# Side-chain edits in a minibinder against a ZPR1-type protein

The target is a zinc finger ZPR1-type domain-containing protein from Sulfolobaceae.

Target sequence: MTVSEEPKVIFEETLICPVCKSKTLKAVDYLYNTPHTGKLVLSNWYCENCGYKFRDVKPYETREPKLVEMKIENEDDLSALVYRSAFAKIVIPELGIEIEPAGMSQGYISTIEGILEILLDQVGNFCDKECEDRIRSAMEGKIKFTLIIEDESGLSFIKSEKASTRPLILTNSD

Starting binder: NRLEELLDRLKKADEPGVVLDLMVEVFDEILDVILEGRATPYEIEYYIVRYATASQIQLNRLMPGGYDKIRYPNN

Predicted complex (target, then binder):
Amino acid sequence: MTVSEEPKVIFEETLICPVCKSKTLKAVDYLYNTPHTGKLVLSNWYCENCGYKFRDVKPYETREPKLVEMKIENEDDLSALVYRSAFAKIVIPELGIEIEPAGMSQGYISTIEGILEILLDQVGNFCDKECEDRIRSAMEGKIKFTLIIEDESGLSFIKSEKASTRPLILTNSD
Amino acid sequence: NRLEELLDRLKKADEPGVVLDLMVEVFDEILDVILEGRATPYEIEYYIVRYATASQIQLNRLMPGGYDKIRYPNN
């Protein structure tokens, strides 16, 4: 049976705008089914008073803290779809790189290649030439590496048969 | 098509106000395409991926370290 292709309004309210503080923020959330990333919430919020706009894309479900892991062994693996939640840390041990969420962090959908593209755009800010060359080699499929996503919200995933998921164990939880 | 043009402009923009406006315009065009039934879910998913990746790159440019802290701690 086909997945519904029509979006469904799942939230529609007038809220207090965080910018101008008037109760004029028109908030609409749509539920939309996609073939690989699943059910997505598309937020389209607009303040009629000051023009503030909020746009967001996120998975519909919340899950237990988890660790997602995939070995990238060839160029085809780079096309795997990834959702990285606003709470997730990404680790690539072979490249010595960690991406931690910062104060303004937001979730995003990308591919493994797209994550490497994000790194390369900022490469001069964290990386020497050798490190940069290794990232570029990984982008070309010349270096095997492991993508690890540690996500306390449980929303992150890698869409691939090669991806594994296990519970995220927090240290000092004694 | 209009969505391809907007995505190209988002990738190439370097003025902060223009970047932020384009992020809204791209999202709104994707939503319009969805609501008007002008594309398959496969096409929409592809556009969303491109939009989100380009947007994250642009956000990191606007405020380095504000969205992602990229670390190279063991080397």
């Amino acid at each position: 049976m086909t997945v519904s292709e029509e979006p469904k309004v799942i939230f529609e309210e007038t809220l207090i705008c965080p910018v101008c503080k008037s109760k004029t923020l028109k908030a609409v959330d749509y539920l939309y089914n996609t073939p690989h990333t699943g059910k997505l919430v598309l937020s389209n919020w607009y303040c009629e008073n000051c023009g503030y706009k909020f746009r967001d894309v996120k998975p519909y479900e919340t899950r237990e803290p988890k660790l997602v892991e995939m070995k990238i062994e060839n160029e085809d693996d780079l096309s795997a779809l990834v959702y990285r939640s606003a709470f997730a840390k990404i680790v690539i041990p072979e490249l010595g790189i960690e991406i931690e969420p910062a104060g303004m962090s937001q979730g995003y959908i990308s591919t493994i290649e797209g994550i490497l593209e994000i790194l390369l755009d900022q490469v001069g800010n964290f990386c020497d030439k050798e490190c940069e060359d290794r990232i570029r080699s990984a982008m070309e499929g010349k270096i095997k590496f492991t993508l690890i996503i540690e996500d306390e919200s449980g929303l992150s995933f890698i869409k691939s048969e090669k991806a594994s998921t296990r519970p995220l164990i927090l240290t000092n939880s004694d | 098509n209009r969505l391809e043009e907007l995505l190209d402009r988002l990738k190439k923009a370097d003025e902060p106000g223009v970047v932020l406006d384009l992020m809204v315009e791209v999202f709104d065009e994707i939503l319009d395409v969805i609501l008007e039934g002008r594309a398959t879910p496969y096409e929409i998913e592809y556009y969303i991926v491109r939009y989100a990746t380009a947007s994250q790159i642009q956000l990191n440019r606007l405020m380095p370290g504000g969205y992602d802290k990229i670390r190279y701690p063991n080397n």

All structures and binding outcomes here are computed, not measured.

## Design 1: Y42S

For this binder, Y42S is predicted to be binding-neutral. Y42, on the binder's third helix, rests against target P35 and H36, while serine only grazes P35. The ring seems dispensable, and the starting binder remains the current lead.

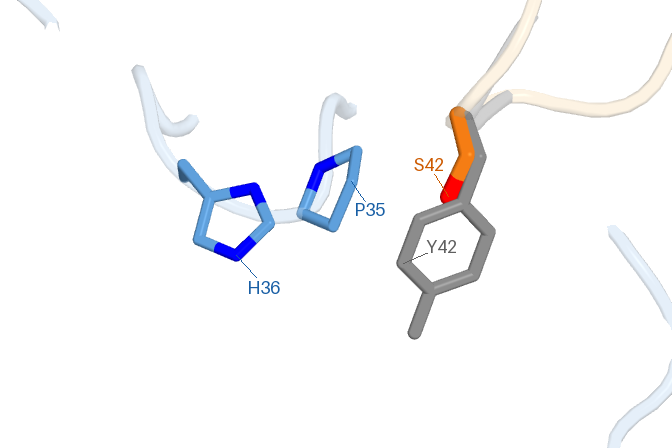
Y42S beside target P35 and H36, with the old side chain gray, the new one orange and target residues blue. In every panel, a dashed line is a polar contact in that particular model; only those that persist from model to model count as bonds in the text.

## Design 2: Y42H

Against the current lead, Y42H is predicted to leave binding about the same. Histidine keeps a ring against target P35 but loses H36. It does no better than serine and is not carried forward.

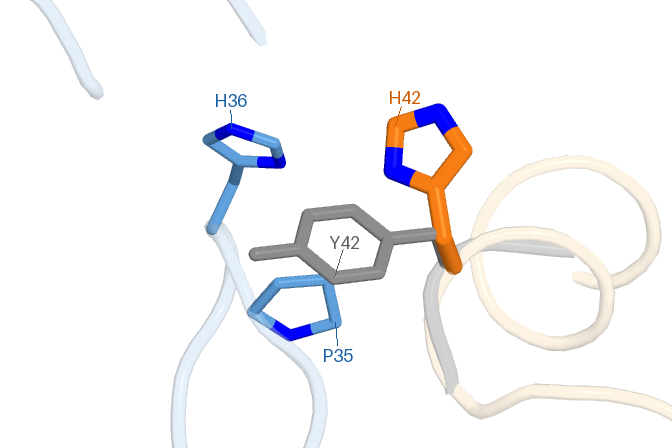
Y42H next to target P35 and H36.

## Design 3: F27L and D68N

The binder is altered by F27L and D68N, and its predicted grip loosens. Binder F27, on helix 2, lies across target L42, S43, R55 and V57. D68, on the binder's strand, forms a salt bridge with target R84. The variant cannot be placed reliably, so lost aromatic surface and lost charge are only candidate causes. Both edits are dropped.

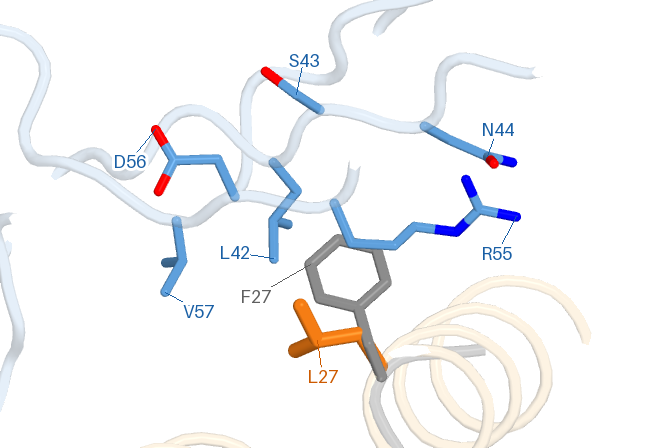
F27L among target L42, S43, R55 and V57.

## Design 4: T53I

Modeling suggests that the binder retains its affinity with T53I. This helix 3 position gives up a hydrogen bond to target S110, stays against G114 and reaches E117. The added packing may offset the lost bond, and the lead keeps threonine.

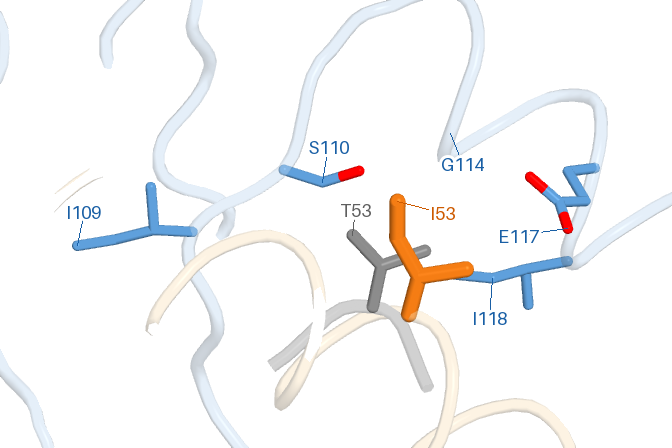
T53I near target S110, G114 and E117.

## Design 5: D28E and V49F

For binding to the target, D28E with V49F is predicted to be detrimental. Binder D28, on helix 2, pairs with target R55, and binder V49, on helix 3, sits against target S110. A longer acid could misalign the salt bridge, or the ring could crowd the interface, but there is no dependable model of the complex to tell. Neither is kept.

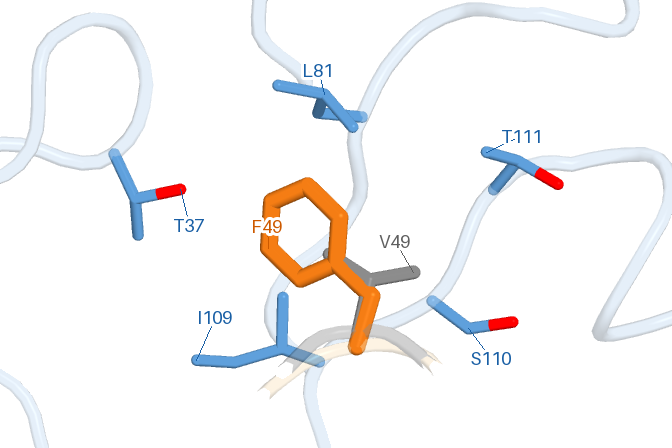
V49F with target L81, I109, S110 and T111.

## Design 6: F27Y and G65W

The predicted effect of F27Y with G65W is neutral. Tyrosine loses target L42 but still covers R55 and V57, and it hydrogen-bonds to the backbone of S43 and D56. In the binder's loop, G65 only brushes target A102, and tryptophan finds no lasting partner. Position 27 appears to accept either ring, and the lead is unchanged.

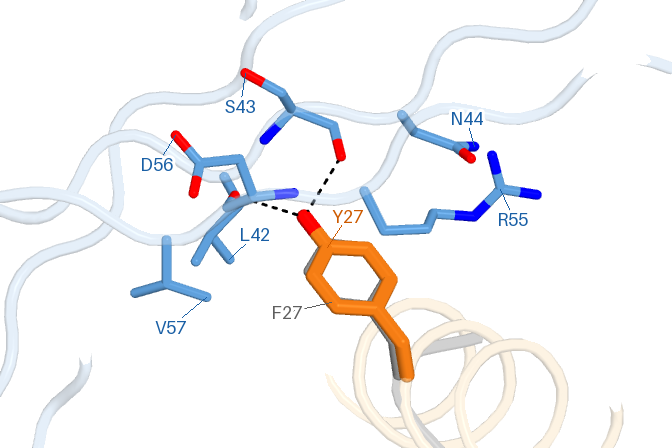
F27Y against target S43, R55, D56 and V57.

## Design 7: Q56V and R61T

For this binder, Q56V plus R61T is expected to be binding-neutral. Both sit on helix 3. Valine meets target Y108 and I118 just as glutamine does, while threonine replaces a salt bridge to target D121 with a hydrogen bond. Keeping the same partners may explain the tie, and neither edit is adopted.

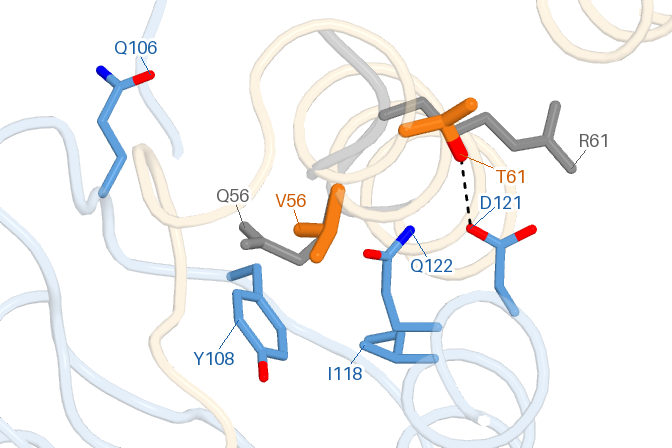
Q56V and R61T near target Y108, I118 and D121.

## Design 8: V49S and K69R

Against the current lead, V49S with K69R is predicted to make little difference. Serine touches target I109 as well as S110. Arginine, on the binder's strand, keeps the backbone hydrogen bond to target E100 and adds a salt bridge to it. The contacts don't explain why these additions bring no gain, and the lead stands.

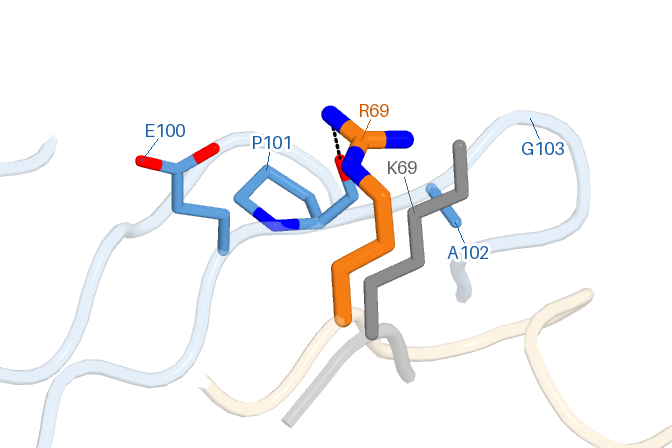
K69R alongside target E100, P101 and A102.

## Design 9: Y42E

The binder is altered by Y42E, and its modeled grip stays much as it was. Glutamate loses target H36 and hardly reaches P35. With small, aromatic and acidic replacements all tolerated, binder position 42 looks permissive. The lead keeps tyrosine.

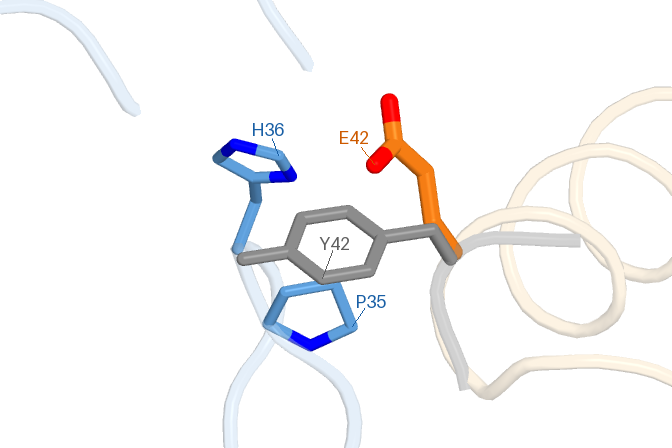
Y42E beside target P35 and H36.

## Design 10: L31W and G66N

Modeling suggests that affinity holds steady with L31W and G66N. On helix 2, tryptophan keeps target Y30 and trades N44 for P7 and L42, but binder F27 and L35 lose some packing, perhaps cancelling any benefit. In the loop, asparagine keeps the backbone bond to target M104 and also leans on that residue. Neither edit is retained.

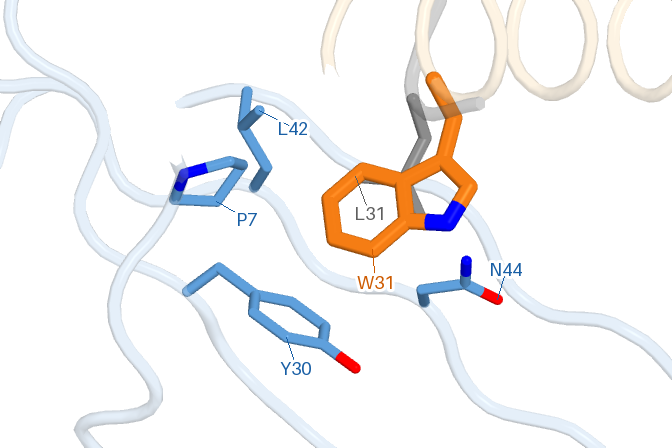
L31W among target P7, Y30, L42 and N44.

## Design 11: I57R

For binding to the target, I57R is predicted to be beneficial. On helix 3, isoleucine lies against target E117, I118 and D121, presenting plain hydrocarbon to an acidic patch. Arginine forms salt bridges with E117 and D121, so matching the charge is the likely reason for the gain. Nearby, binder T53 moves its hydrogen bond from target S110 to the I109 backbone. This design becomes the current lead.

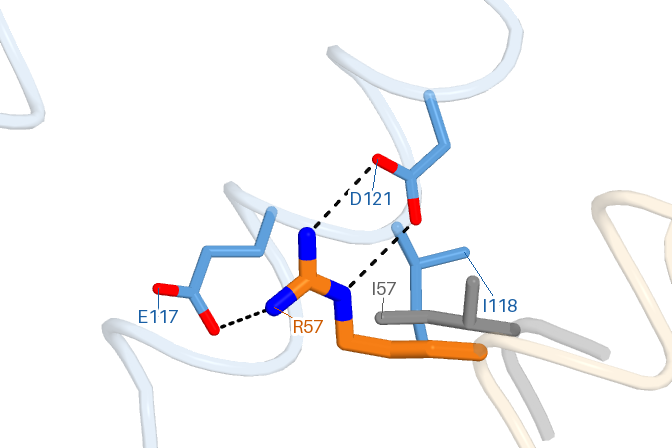
I57R facing target E117, I118 and D121.

## Design 12: E45H

The predicted effect of E45H on binding is strongly negative. Binder E45, on helix 3, hydrogen-bonds to target T34, H36 and T37, including the backbone of the latter two. A carboxylate can accept bonds from several directions, which histidine probably cannot copy, though the variant has no reliable bound structure to inspect. The lead keeps E45.

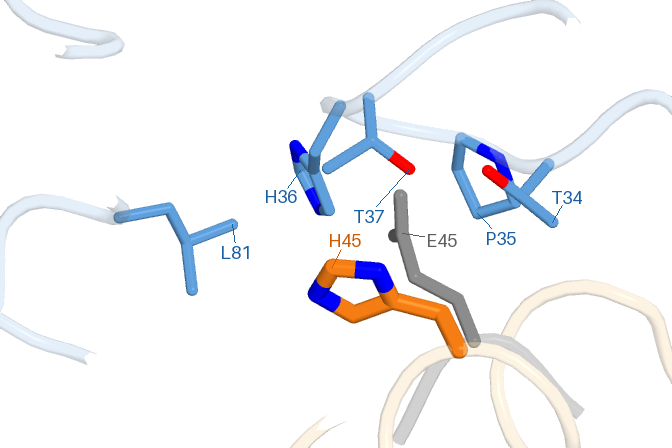
E45H at target T34, P35, H36 and T37.

## Design 13: E45S

For this binder, E45S is predicted to hinder binding severely, and again no trustworthy placement emerges. Serine is small, so crowding alone is unlikely to account for both results here. The target's T34–T37 loop seems to need glutamate's combination of reach and charge. The edit is dropped.

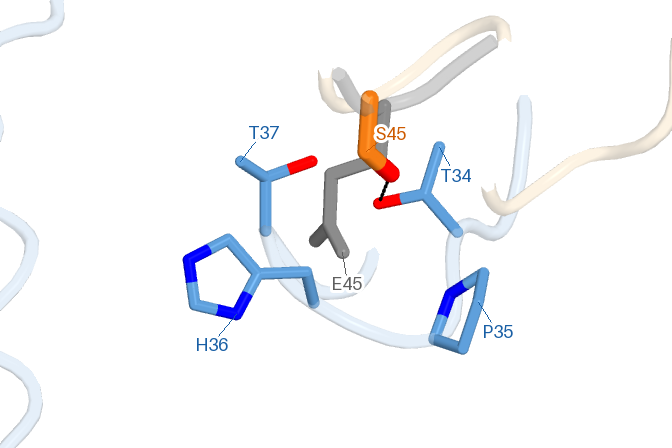
E45S beside target T34, P35, H36 and T37.

## Design 14: A52H and N60V

Against the current lead, A52H with N60V is predicted to give a far better binder. Both are on helix 3. Alanine touches only target I109, whereas histidine also reaches V57 and Y108 and hydrogen-bonds to the I109 backbone. Binder N60 only skims target I118 and Q122 in the lead, and valine settles against both.

Each edit plausibly fills an underpacked spot, but neither is tested alone, so the credit belongs to the pair. They join I57R in the new lead.

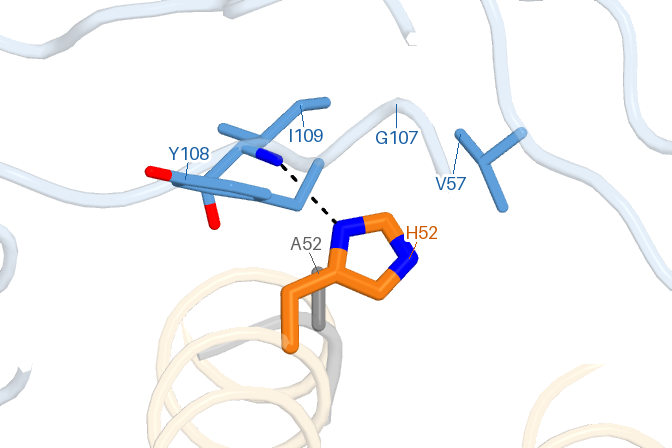
A52H with target V57, Y108 and I109.

## Design 15: G66Y

The binder is altered by G66Y, and its predicted grip tightens. This loop position keeps its backbone hydrogen bond with target M104 and now lays a side chain against it, although binder D68 loses a hydrogen bond to target S105. Asparagine also touched M104, with no net gain alongside L31W, so the benefit may come from how well an aromatic ring suits methionine. G66Y is carried forward.

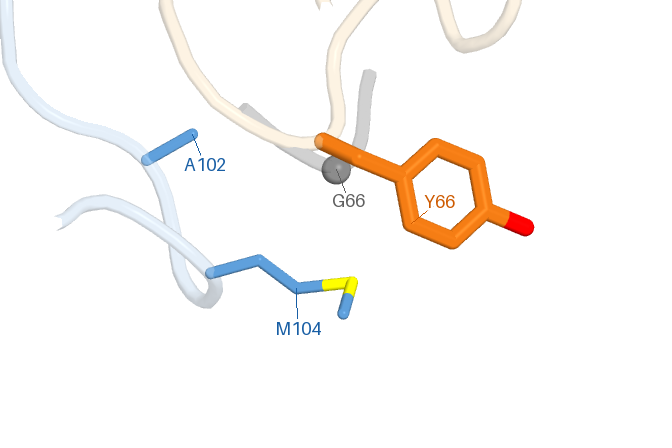
G66Y next to target A102 and M104.

## Design 16: K69L and Y72W

Modeling suggests that the binder retains its affinity with K69L and Y72W. Leucine loses target A102 but preserves the backbone bond to E100, which seems to matter more than the side chain here. Just past the binder's strand, tryptophan keeps target I97 and loses F126 and C131. New hydrogen bonds from binder Y67 and D68 to target S105 may compensate. The lead is unchanged.

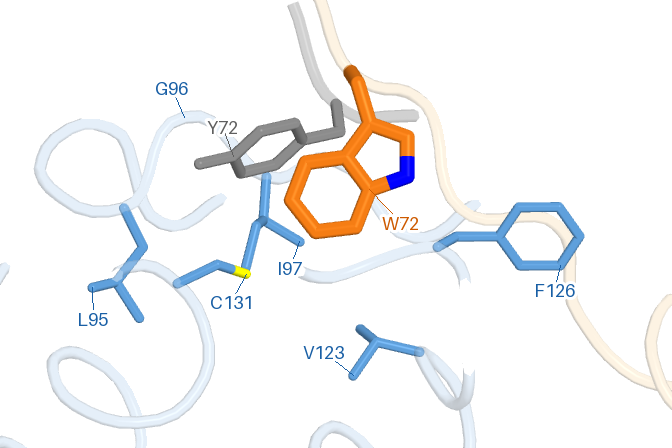
Y72W near target I97, F126 and C131.

## Design 17: L31N and Y67L

For binding to the target, L31N with Y67L is predicted to be detrimental. Binder L31 fits against target Y30 and N44, while polar asparagine makes only glancing contact with Y30 and L42. In the binder's loop, Y67 rests on target M104 and shares a backbone bond with A102, but leucine shifts to target Q122. Binder Y66 also loses its backbone bond to target M104. Either edit could be responsible, and both are discarded.

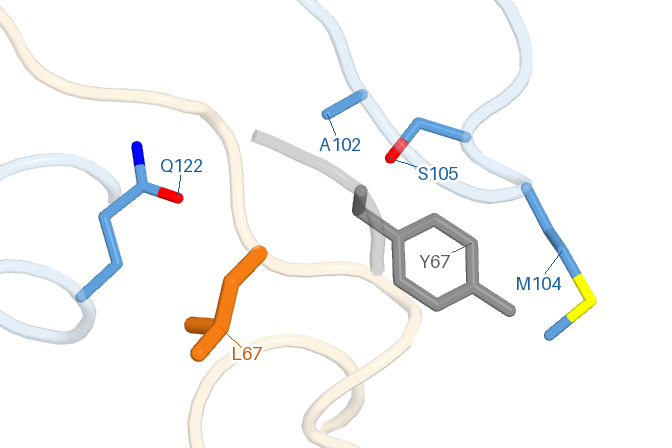
Y67L with target A102, M104 and Q122.

## Design 18: R57P

The predicted effect of R57P is negative. Proline still touches target I118 and D121, but loses the E117 contact and the D121 salt bridge. That fits the inferred preference for positive charge here, though proline may also distort helix 3. Arginine stays.

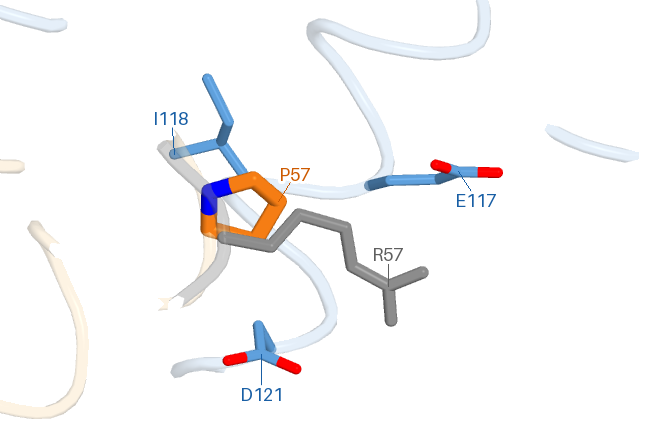
R57P opposite target E117, I118 and D121.

## What this target wants from a binder

The best design in the series carries A52H, I57R, N60V and G66Y. It is predicted to bind far better than the start, with a confidently modeled interface.

Final binder: NRLEELLDRLKKADEPGVVLDLMVEVFDEILDVILEGRATPYEIEYYIVRYHTASQRQLVRLMPGYYDKIRYPNN

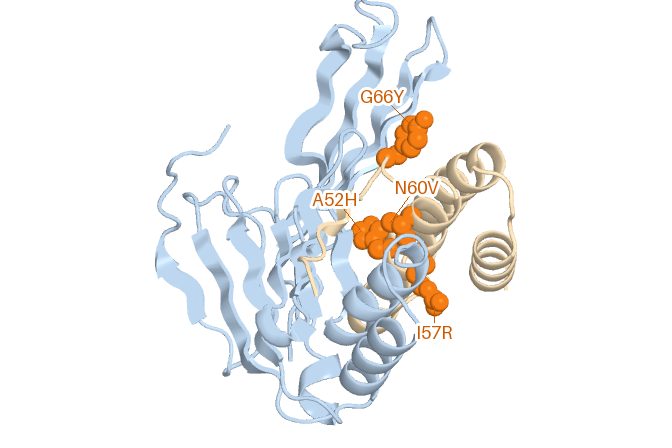
The final complex, with the target pale blue, the binder pale orange and side chains that differ from the start as orange spheres.

On helix 3, the predictions favor glutamate at binder position 45 for the target's T34–T37 loop, and arginine at 57 for target E117 and D121. They also favor binder H52 and V60 together, the first against target V57, Y108 and I109, the second against I118 and Q122. Further along, they favor an aromatic residue at 66 over target M104, with the binder's loop and strand backbone bonded along target E98–M104.

Binder F27, D28, L31, Y67 and D68 look worth keeping, as does a small residue at 49, though that evidence comes only from paired edits. Positions 42 and 69 appear tolerant. The predictions argue most strongly against replacing E45, and also against proline at 57 and the pairs F27L/D68N, D28E/V49F and L31N/Y67L.